# Side-chain replacements in a minibinder against a Georgenia polyketide cyclase

An arginine set in a proline-rich loop is the most distinctive residue of this site on a polyketide cyclase from Georgenia. Nearby lies a helical stretch that offers leucines and alanines, followed by more arginines. The binder is a 63-residue miniprotein with two helices joined by a loop. The structures and binding effects described here all come from prediction, so they are presumably sensible estimates, but none has been measured.

The target sequence, which may be one domain of the protein: MDVEIGISAPPSAVWNVLAHPTRWPPWTASMTSVEPLGQPELGPGARVRIRQPRLPALEWQVIAWQPGSSFTWAAKSGGVTTVATHTVLPAGADRSRLVLGVSQHGLLAPLVRAATGRLTRRYLEMEAAGHKAAAEAGPIA

The starting binder: MSRRERAKIRFLRRAYRPLMKVIREVLSEEDEGFSEEEYEEDEEDAEEALRMFREMARRILAQ

Computed backbone of the complex, before any changes:
């Protein structure tokens, strides 16, 4: 499943928000905490523990990294692999489009997808809106 | 009990625990500003997942 949002900020500003996940919780109501399991900067192979209300806590690892453009991380839990994609696209002068995607894989994936379907969509929408607000507010002083 | 039947029961037990962990979290009473309708939707999703598990179990055990 994917959600998409238009952002009135250049792609570099949106990427700066995406690349610092430890800063997300104040503007991301779907996330209680984000803890790095290594260096706080995101990059290839980086691991991050994320706690979300009404979902089990997950440890995410970056499996694809295209700086300035996109990254993908994955989490394994209970025989299901969840893959989350984050893509920034230019959308004209000083404007961007952010695309957030989630997919689930593994033998139990249909069951977990059914159990969390509408909750996950609401959380992706909250995440997209929070990143938009943060990117449009400009650098934090 | 046959080797095949033991494998089926082991699989179902190992699938049930992580599924129930997810469902318990989804149905938790923590207030995160969701509406009554949103909680009802999440209950429906959890019930569907349990229905799907019961059907999978029935098919596996009926081999």
């Amino acid at each position: 499943m994917d959600v998409e949002i238009g952002i009135s900020a250049p792609p570099s500003a949106v990427w700066n928000v995406l690349a610092h996940p430890t800063r997300w919780p104040p503007w991301t109501a779907s996330m209680t905490s984000v803890e790095p399991l290594g260096q706080p900067e995101l990059g290839p192979g980086a691991r991050v523990r994320i706690r979300q209300p009404r979902l089990p806590a997950l440890e995410w690892q970056v499996i694809a990294w295209q700086p300035g453009s996109s990254f993908t991380w994955a989490a394994k839990s209970g025989g299901v692999t969840t893959v989350a994609t984050h893509t920034v696209l230019p959308a004209g002068a000083d404007r961007s489009r952010l695309v957030l995607g989630v997919s689930q894989h593994g033998l139990l994936a249909p069951l977990v997808r059914a159990a969390t379907g509408r909750l996950t969509r609401r959380y992706l929408e909250m995440e997209a809106a929070g990143h938009k607000a943060a990117a449009e507010a400009g650098p934090i002083a | 009990m046959s080797r095949r039947e033991r494998a089926k029961i082991r699989f179902l037990r190992r699938a049930y625990r992580p599924l129930m962990k997810v469902i318990r979290e989804v149905l938790s009473e923590e207030d995160e500003g969701f509406s009554e309708e949103e909680y009802e939707e999440d209950e429906e999703d959890a019930e569907e997942a349990l229905r799907m598990f019961r059907e999978m179990a029935r098919r596996i055990l009926a081999q």

The loop arginine is the target's Arg54. In the starting model, the end of the binder's first helix, its loop and the acidic beginning of its second helix gather around target Arg54, Arg118 and Arg122. Hydrophobic residues from both binder helices meet target Leu107, Leu108 and Leu111. Every replacement is made in the binder, and each trial is compared with the parent, meaning the best design up to that point.

1. E38D has essentially no predicted effect. Binder Glu38, early in the second helix, rests against target Arg122. The shorter aspartate keeps that contact and forms a salt bridge with the same arginine, while binder Glu25 and Asp42 lose their close packing with target Arg54. The gain and the losses may cancel, and either acid seems acceptable here. The parent keeps Glu38.

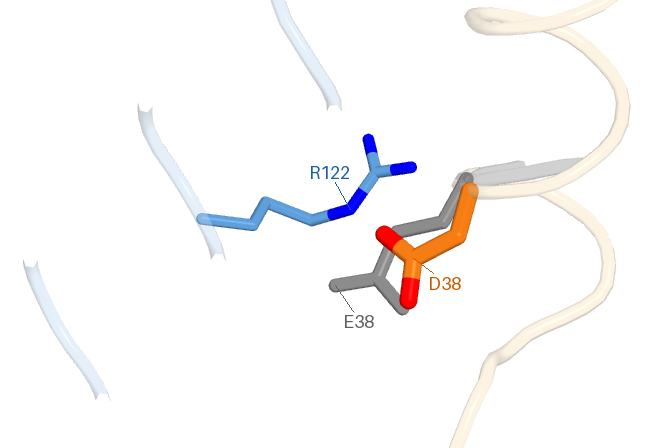
E38D beside target Arg122, with the old side chain in gray, the new one in orange and the target in blue. In every panel, a dashed line is a polar contact in that particular model; the text follows the consensus of the predictions, so the two can differ.

2. The calculation is about neutral toward A49G. Binder Ala49, in the second helix, sits against target Ala114 and Ala115, whereas glycine only grazes these residues and Leu111. Elsewhere, binder Glu38 gains a salt bridge with target Arg122, and binder Asp42 meets target Leu119. The methyl group apparently contributes little, or its loss is offset by these adjustments. Ala49 stays.

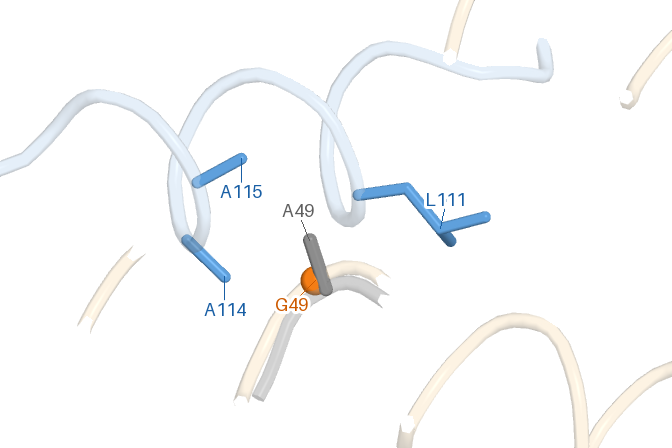
A49G with target Leu111, Ala114 and Ala115.

3. F34V+E38L+E48K is strongly disfavored by the calculation. Phe34, in the binder's loop, spans target Arg54, Leu119, Tyr123 and Met126, but valine reaches only Arg54. In the second helix, Leu38 still touches target Arg122 without offering a complementary charge, and Lys48 lies more closely against target Ala114 than glutamate did. Binder Asp45 also loses its hydrogen bond to the backbone of target Arg118. Removing the aromatic ring is a plausible cause, although exchanging acids for neutral and basic residues near an arginine-rich surface could matter too. The variant is dropped.

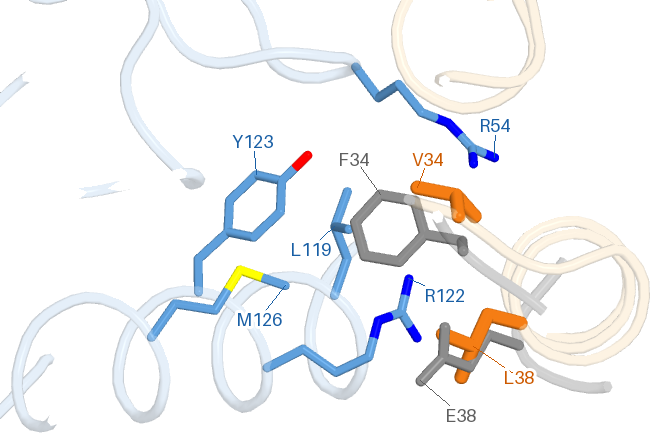
F34V and E38L with target Arg54, Leu119, Arg122, Tyr123 and Met126.

4. For E25R+E30R+D45T, the predicted effect is strongly negative. The variant cannot be placed reliably on the target, so only the old contacts offer clues. Binder Glu25, in the first helix, lies along target Arg54, Leu55 and Pro56, and Glu30, in the binder's loop, brushes target Pro53. Binder Asp45 touches target Ala115 and has a salt bridge and a hydrogen bond with Arg118. Bringing new arginines toward Arg54 may cause repulsion, but the replacements cannot be judged separately. None is kept.

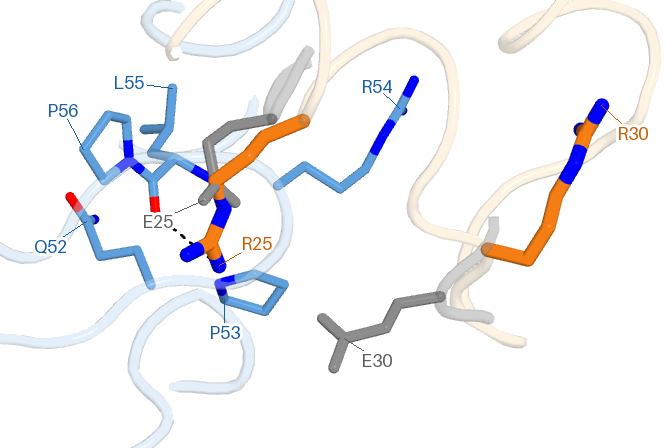
E25R and E30R near target Pro53, Arg54, Leu55 and Pro56.

5. F11L+F34K+D42Q is also heavily disfavored by the calculation. No dependable binding geometry emerges. In the parent, Phe11 of the first helix covers target Leu107, Phe34 fills the space by target Arg54 and Leu119, and Asp42 of the second helix forms salt bridges with target Arg54 and Arg122. The variant shrinks a hydrophobic side chain, puts a positive charge among arginines and neutralizes an acid. Any of these could hurt, and the parent is unchanged.

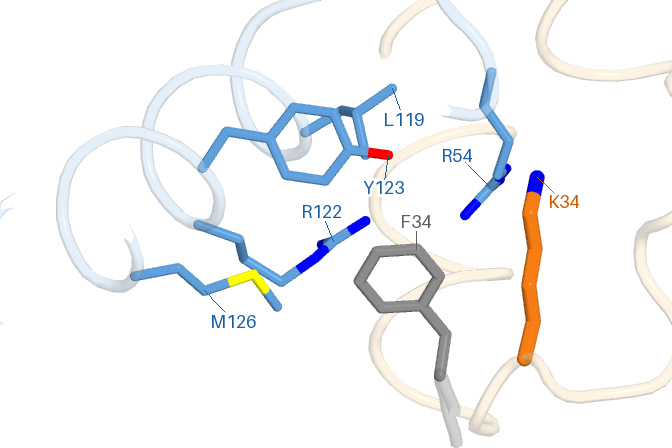
F34K overlaid on the parent's pose, with target Arg54, Leu119, Arg122, Tyr123 and Met126.

6. V22G has a large negative predicted effect. Binder Val22, in the first helix, makes only glancing contact with target Pro56, Ala115 and Thr116, yet without it the binder has no well-defined position on the target. Those contacts alone do not explain so large a change. Glycine may loosen the helix or leave a cavity between the binder and the target, which would make a short contact list a poor guide to this residue's importance. Val22 is retained.

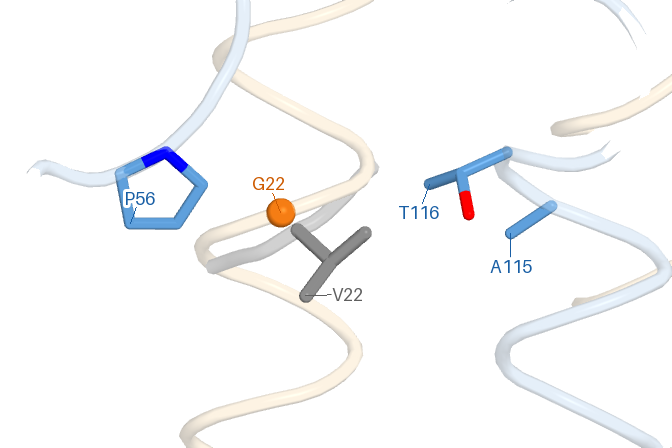
V22G with target Pro56, Ala115 and Thr116.

7. A15L is favored by the calculation. Binder Ala15, in the first helix, reaches target Leu108, and the longer leucine reaches Leu107 as well. Binder Pro18 also comes against Leu108 and binder Asp42 against target Leu119, while binder Glu25 slips away from target Arg54. The likely benefit is fuller coverage of a hydrophobic patch by a side chain that also suits a helix. This variant becomes the parent.

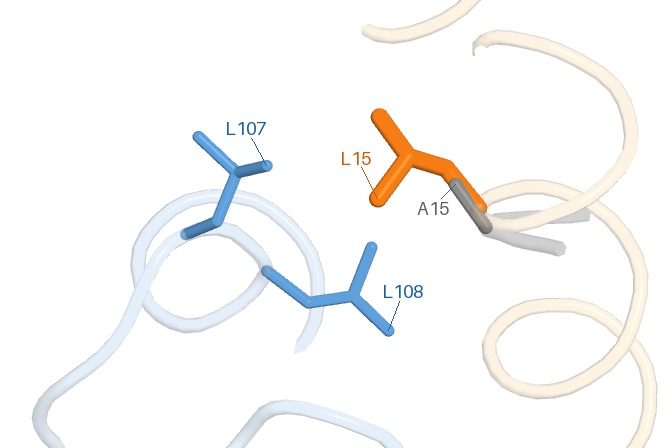
A15L with target Leu107 and Leu108.

8. With M52W, the predicted effect is sharply negative. Binder Met52, late in the second helix, nestles against target Leu111 and Ala114. The tryptophan variant yields no trustworthy arrangement of the complex. Methionine is slender and flexible, and a broad, rigid indole probably cannot fit the same space against the target's helix. Extra hydrophobic bulk seems useful only where there is room for it. Met52 remains.

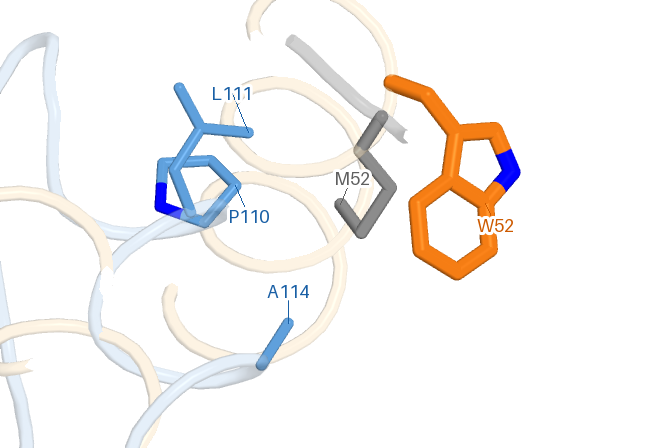
M52W overlaid on the parent's pose, with target Pro110, Leu111 and Ala114.

9. The calculation strongly disfavors V26K+Y39W+E44R. At the end of the binder's first helix, Lys26 preserves the main-chain hydrogen bonds that valine made to target Arg54, and it adds packing and a hydrogen bond at target Ala115. In the second helix, however, Trp39 gives up the tyrosine's contact with Arg54, and Arg44 loses the glutamate's salt bridge to target Arg118. Binder Asp42 also loses its salt bridge with target Arg122 and its packing with Arg54 and Leu119. Added positive charge may be unsettling the arginine cluster, outweighing the lysine's gains and a new contact between binder Val22 and target Pro56. The set is discarded.

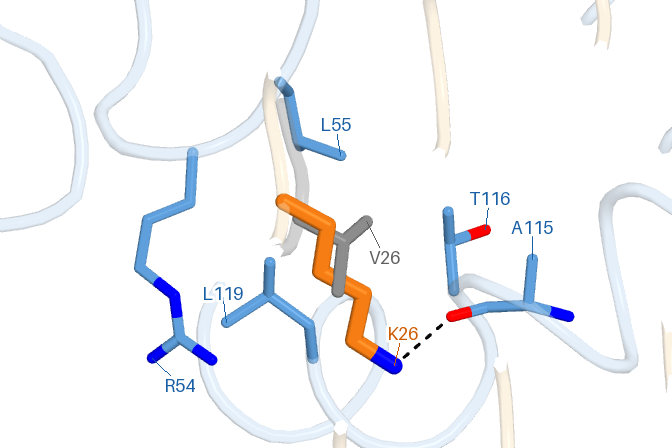
V26K with target Arg54, Leu55, Ala115, Thr116 and Leu119.

10. E41H carries a large negative predicted effect. Binder Glu41, in the second helix, lies against target Arg118, hydrogen bonds to it through the main chain and forms a salt bridge with target Arg122. Histidine keeps only the packing. Nearby, binder Asp42 leaves target Leu119, binder Ala49 leaves target Ala114, and binder Asp45 loses its hydrogen bond to the Arg118 backbone. This single replacement suggests that a flexible acid suits the space beside the arginines much better than a mostly neutral ring. Glu41 is kept.

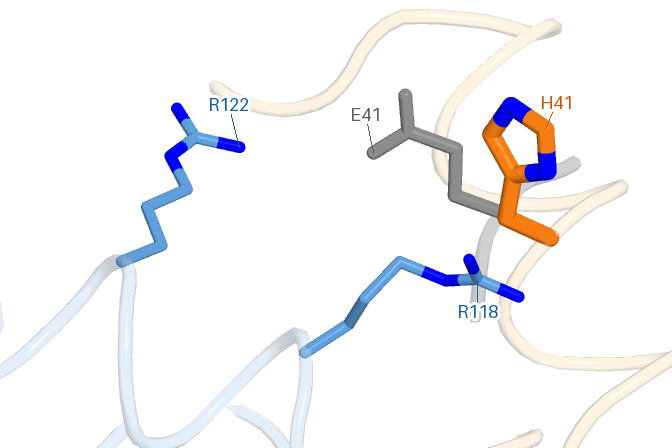
E41H with target Arg118 and Arg122.

11. F53V is strongly disfavored by the calculation. Binder Phe53, in the second helix, covers target Leu111, and with valine the binder's placement becomes uncertain. The smaller, branched side chain probably cannot reach as far and is less comfortable in a helix. The ring may also help hold the binder's own helices together. The parent keeps Phe53.

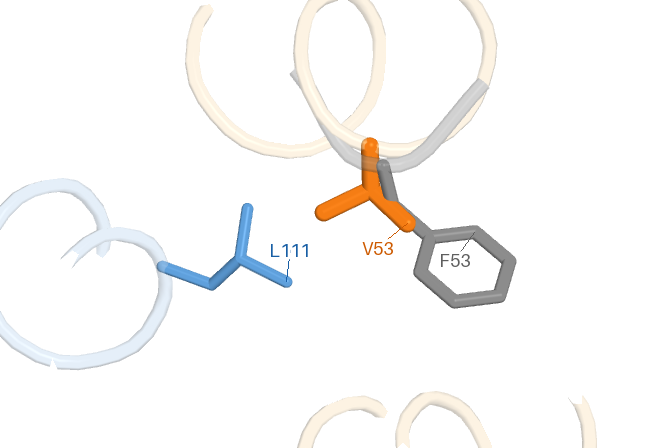
F53V overlaid on the parent's pose, with target Leu111.

12. The predicted effect of E30D+Y39N+A49V is markedly negative. In the binder's loop, Asp30 loses the glutamate's faint contact with target Pro53 and Arg54. Asn39 hydrogen bonds to Arg54 where tyrosine lay against it, and Val49 adds target Leu111 to the alanine's contacts with Ala114 and Ala115. Other contacts shift: binder Ser28 gains a main-chain hydrogen bond to Arg54 as Val26 loses one, and binder Glu41 gains a salt bridge with target Arg118 as Glu38 leaves Arg122. These exchanges do not clearly account for the result, though losing the tyrosine ring or crowding position 49 could contribute. Nothing is carried forward.

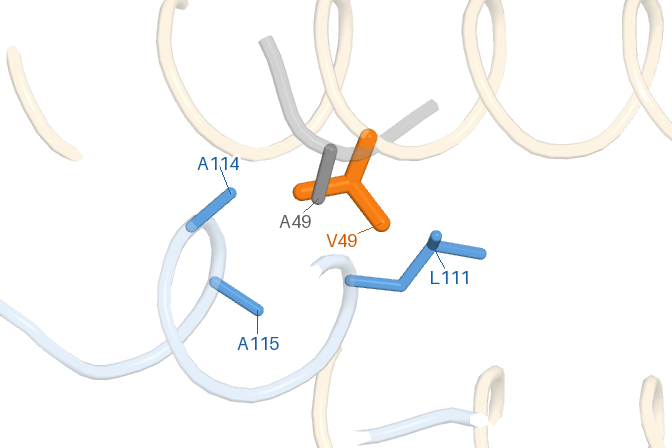
A49V with target Leu111, Ala114 and Ala115.

13. D45N has a positive predicted effect. Binder Asp45, in the second helix, touches target Ala115 and Arg118, with a salt bridge to that arginine and a hydrogen bond to its backbone. Asparagine merely skims this surface. Binder Glu38 moves from target Arg122 to form a salt bridge with Arg118, and binder Phe34 gains contact with Arg122, while binder Glu41 loses its main-chain bond to Arg118 and Pro18 leaves target Leu108. One reading is that a charge so close to the target's helix is costly to bury, and that Glu38 is a better placed partner for Arg118. The threonine of trial 4 came with other replacements, so it neither supports nor refutes this. Asn45 joins the parent.

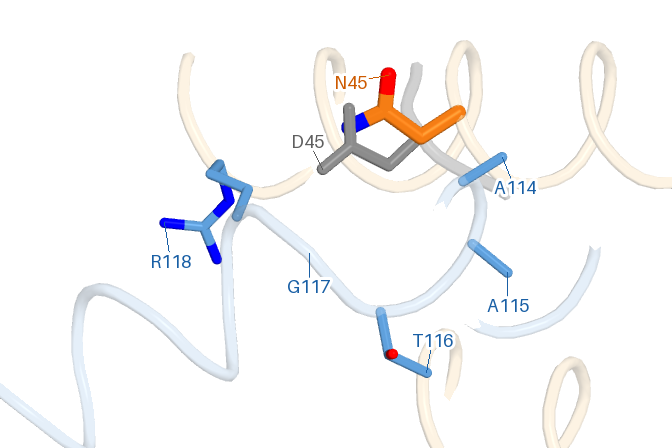
D45N with target Ala114, Ala115, Thr116, Gly117 and Arg118.

14. V26H+G33W+D42F is heavily disfavored by the calculation. The prediction does not settle on a convincing complex. In the parent, the main chain of Val26 bonds to target Arg54, that of loop residue Gly33 bonds to target Arg122, and Asp42 forms salt bridges with target Arg54 and Arg118. Bulky rings at all these positions could crowd the site, restrict the loop and leave the arginines without a central counter-charge. Their individual effects are unknown, and all are rejected.

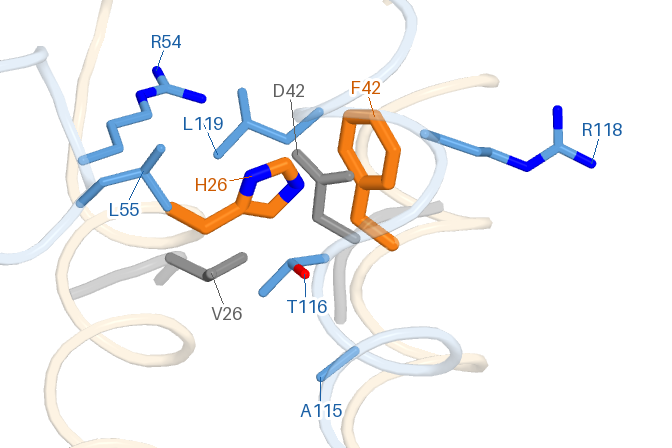
V26H and D42F with target Arg54, Leu55, Ala115, Thr116, Arg118 and Leu119.

15. E25S leaves the predicted binding about where it was. Serine lies against target Leu55 and Pro56 just as binder Glu25 does, and the only loss is a distant contact between binder Met56 and target Leu107. This position in the first helix seems to need neither a long side chain nor a negative charge. With no clear gain, Glu25 stays.

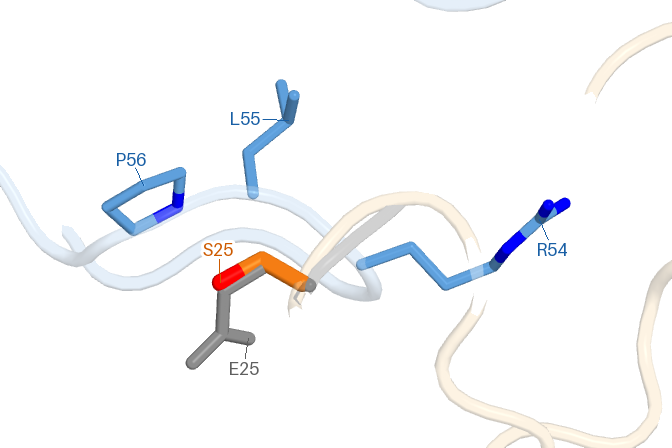
E25S with target Arg54, Leu55 and Pro56.

16. For P18E+V26K+Y39P, the calculation gives a strongly negative effect. The binder's position on the target is left unresolved. In the parent, Pro18 sits against target Gly78, while Val26 and Tyr39 both engage target Arg54. Proline at position 39 removes the aromatic ring and may distort the second helix, and lysine at position 26 again brings positive charge near Arg54. Both are plausible liabilities, and Glu18 cannot be assessed in their company. The parent stands.

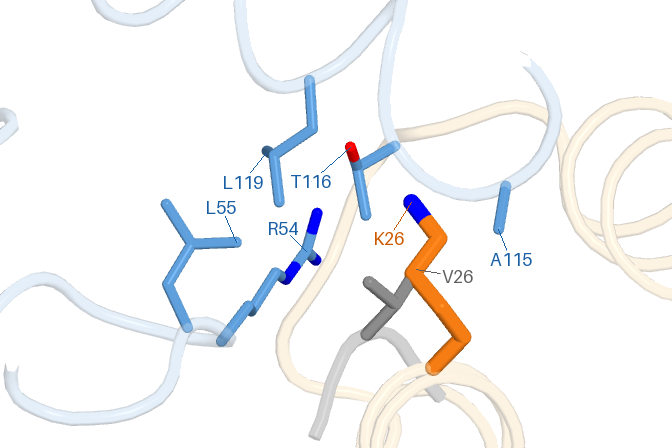
V26K with target Arg54, Leu55, Ala115, Thr116 and Leu119.

17. P18D+S28R+M56L is favored by the calculation. Each new side chain keeps its predecessor's contact: Asp18 in the first helix meets target Gly78, Arg28 in the loop only brushes target Arg54, and Leu56 in the second helix meets target Leu107. The binder's loop adjusts, with Glu30 settling against Arg54 and Phe34 exchanging target Leu119 for Pro53. The contacts offer little explanation for the gain. Removing a proline from a helix or fitting a leucine into the hydrophobic patch might help, but no replacement is tested alone. All three enter the parent.

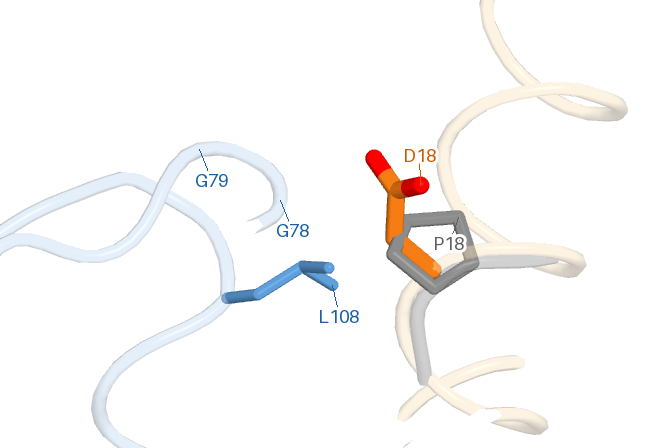
P18D with target Gly78, Gly79 and Leu108.

18. The predicted effect of V26S+L27F+Y39W is negative. Binder Ser26 keeps the main-chain hydrogen bonds to target Arg54 but loses valine's contact with target Leu119. Next to it, Phe27 is as marginal to Arg54 as leucine was, and Trp39 lies against Arg54 as tyrosine did. Binder Phe34 returns from target Pro53 to Leu119 and binder Asn45 gains target Ala115, while binder Val22 and Glu30 lose target Pro56 and Arg54, respectively. A looser fit along the target's loop may be responsible, though it cannot be assigned to one replacement. The variant is not adopted.

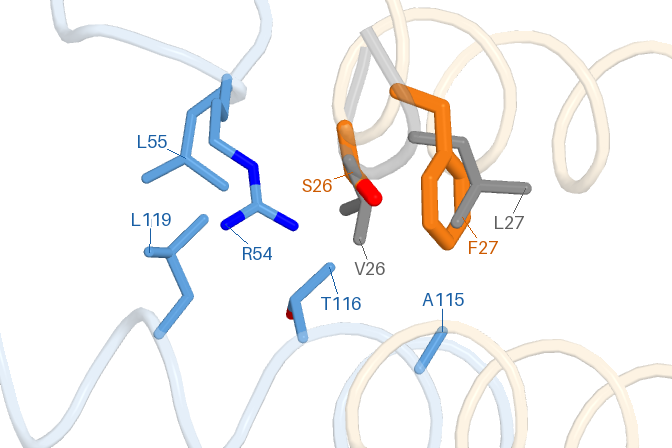
V26S and L27F with target Arg54, Leu55, Ala115, Thr116 and Leu119.

The best design overall comes from trial 17 and carries A15L+P18D+S28R+D45N+M56L. The calculation favors it by a wide margin over the starting binder and models its interface with confidence.

The final sequence: MSRRERAKIRFLRRLYRDLMKVIREVLREEDEGFSEEEYEEDEENAEEALRMFRELARRILAQ

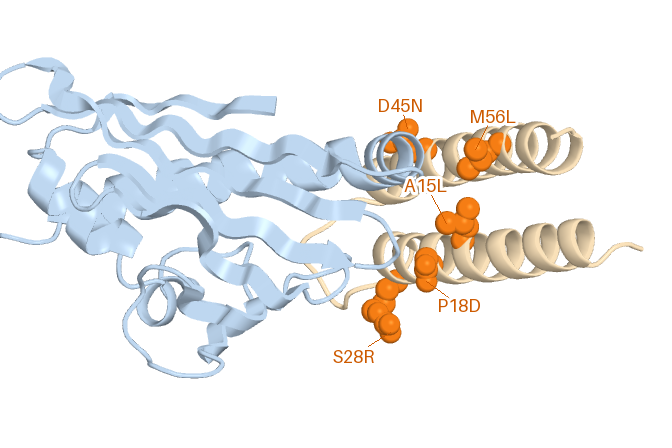
The final complex, with the target in pale blue, the binder in pale orange and the side chains that differ from the start as orange spheres.

At the target's leucine patch, the predictions favor well-fitted hydrophobic side chains. Binder Phe11 and Leu56 cover target Leu107, binder Leu15 covers Leu108, and binder Leu19, Met52 and Phe53 surround Leu111. Binder Val22 lies between target Pro56 and Val112. The single replacements support leucine over alanine at binder position 15, methionine over tryptophan at 52, phenylalanine over valine at 53 and valine over glycine at 22.

Around target Arg54, Arg118 and Arg122, the predictions favor a combination of acids, aromatic rings and main-chain hydrogen bonds. Binder Glu38 and Asp42 supply the salt bridges, Glu41 lies along Arg118, Phe34 and Tyr39 flank Arg54, and the backbones of Val26 and Gly33 bond to Arg54 and Arg122, respectively. The evidence is direct for Glu41, but for Val26, Gly33, Phe34, Tyr39 and Asp42 it comes only from combined replacements. More acid is not always preferred, since neutral asparagine is favored at binder position 45, and there is some freedom in Ser25, Asp38 and Gly49. The calculations argue against stripping hydrophobic bulk from positions 22 and 53 or adding a large ring at 52, and they suggest caution with positive charges that point directly into the target's arginines.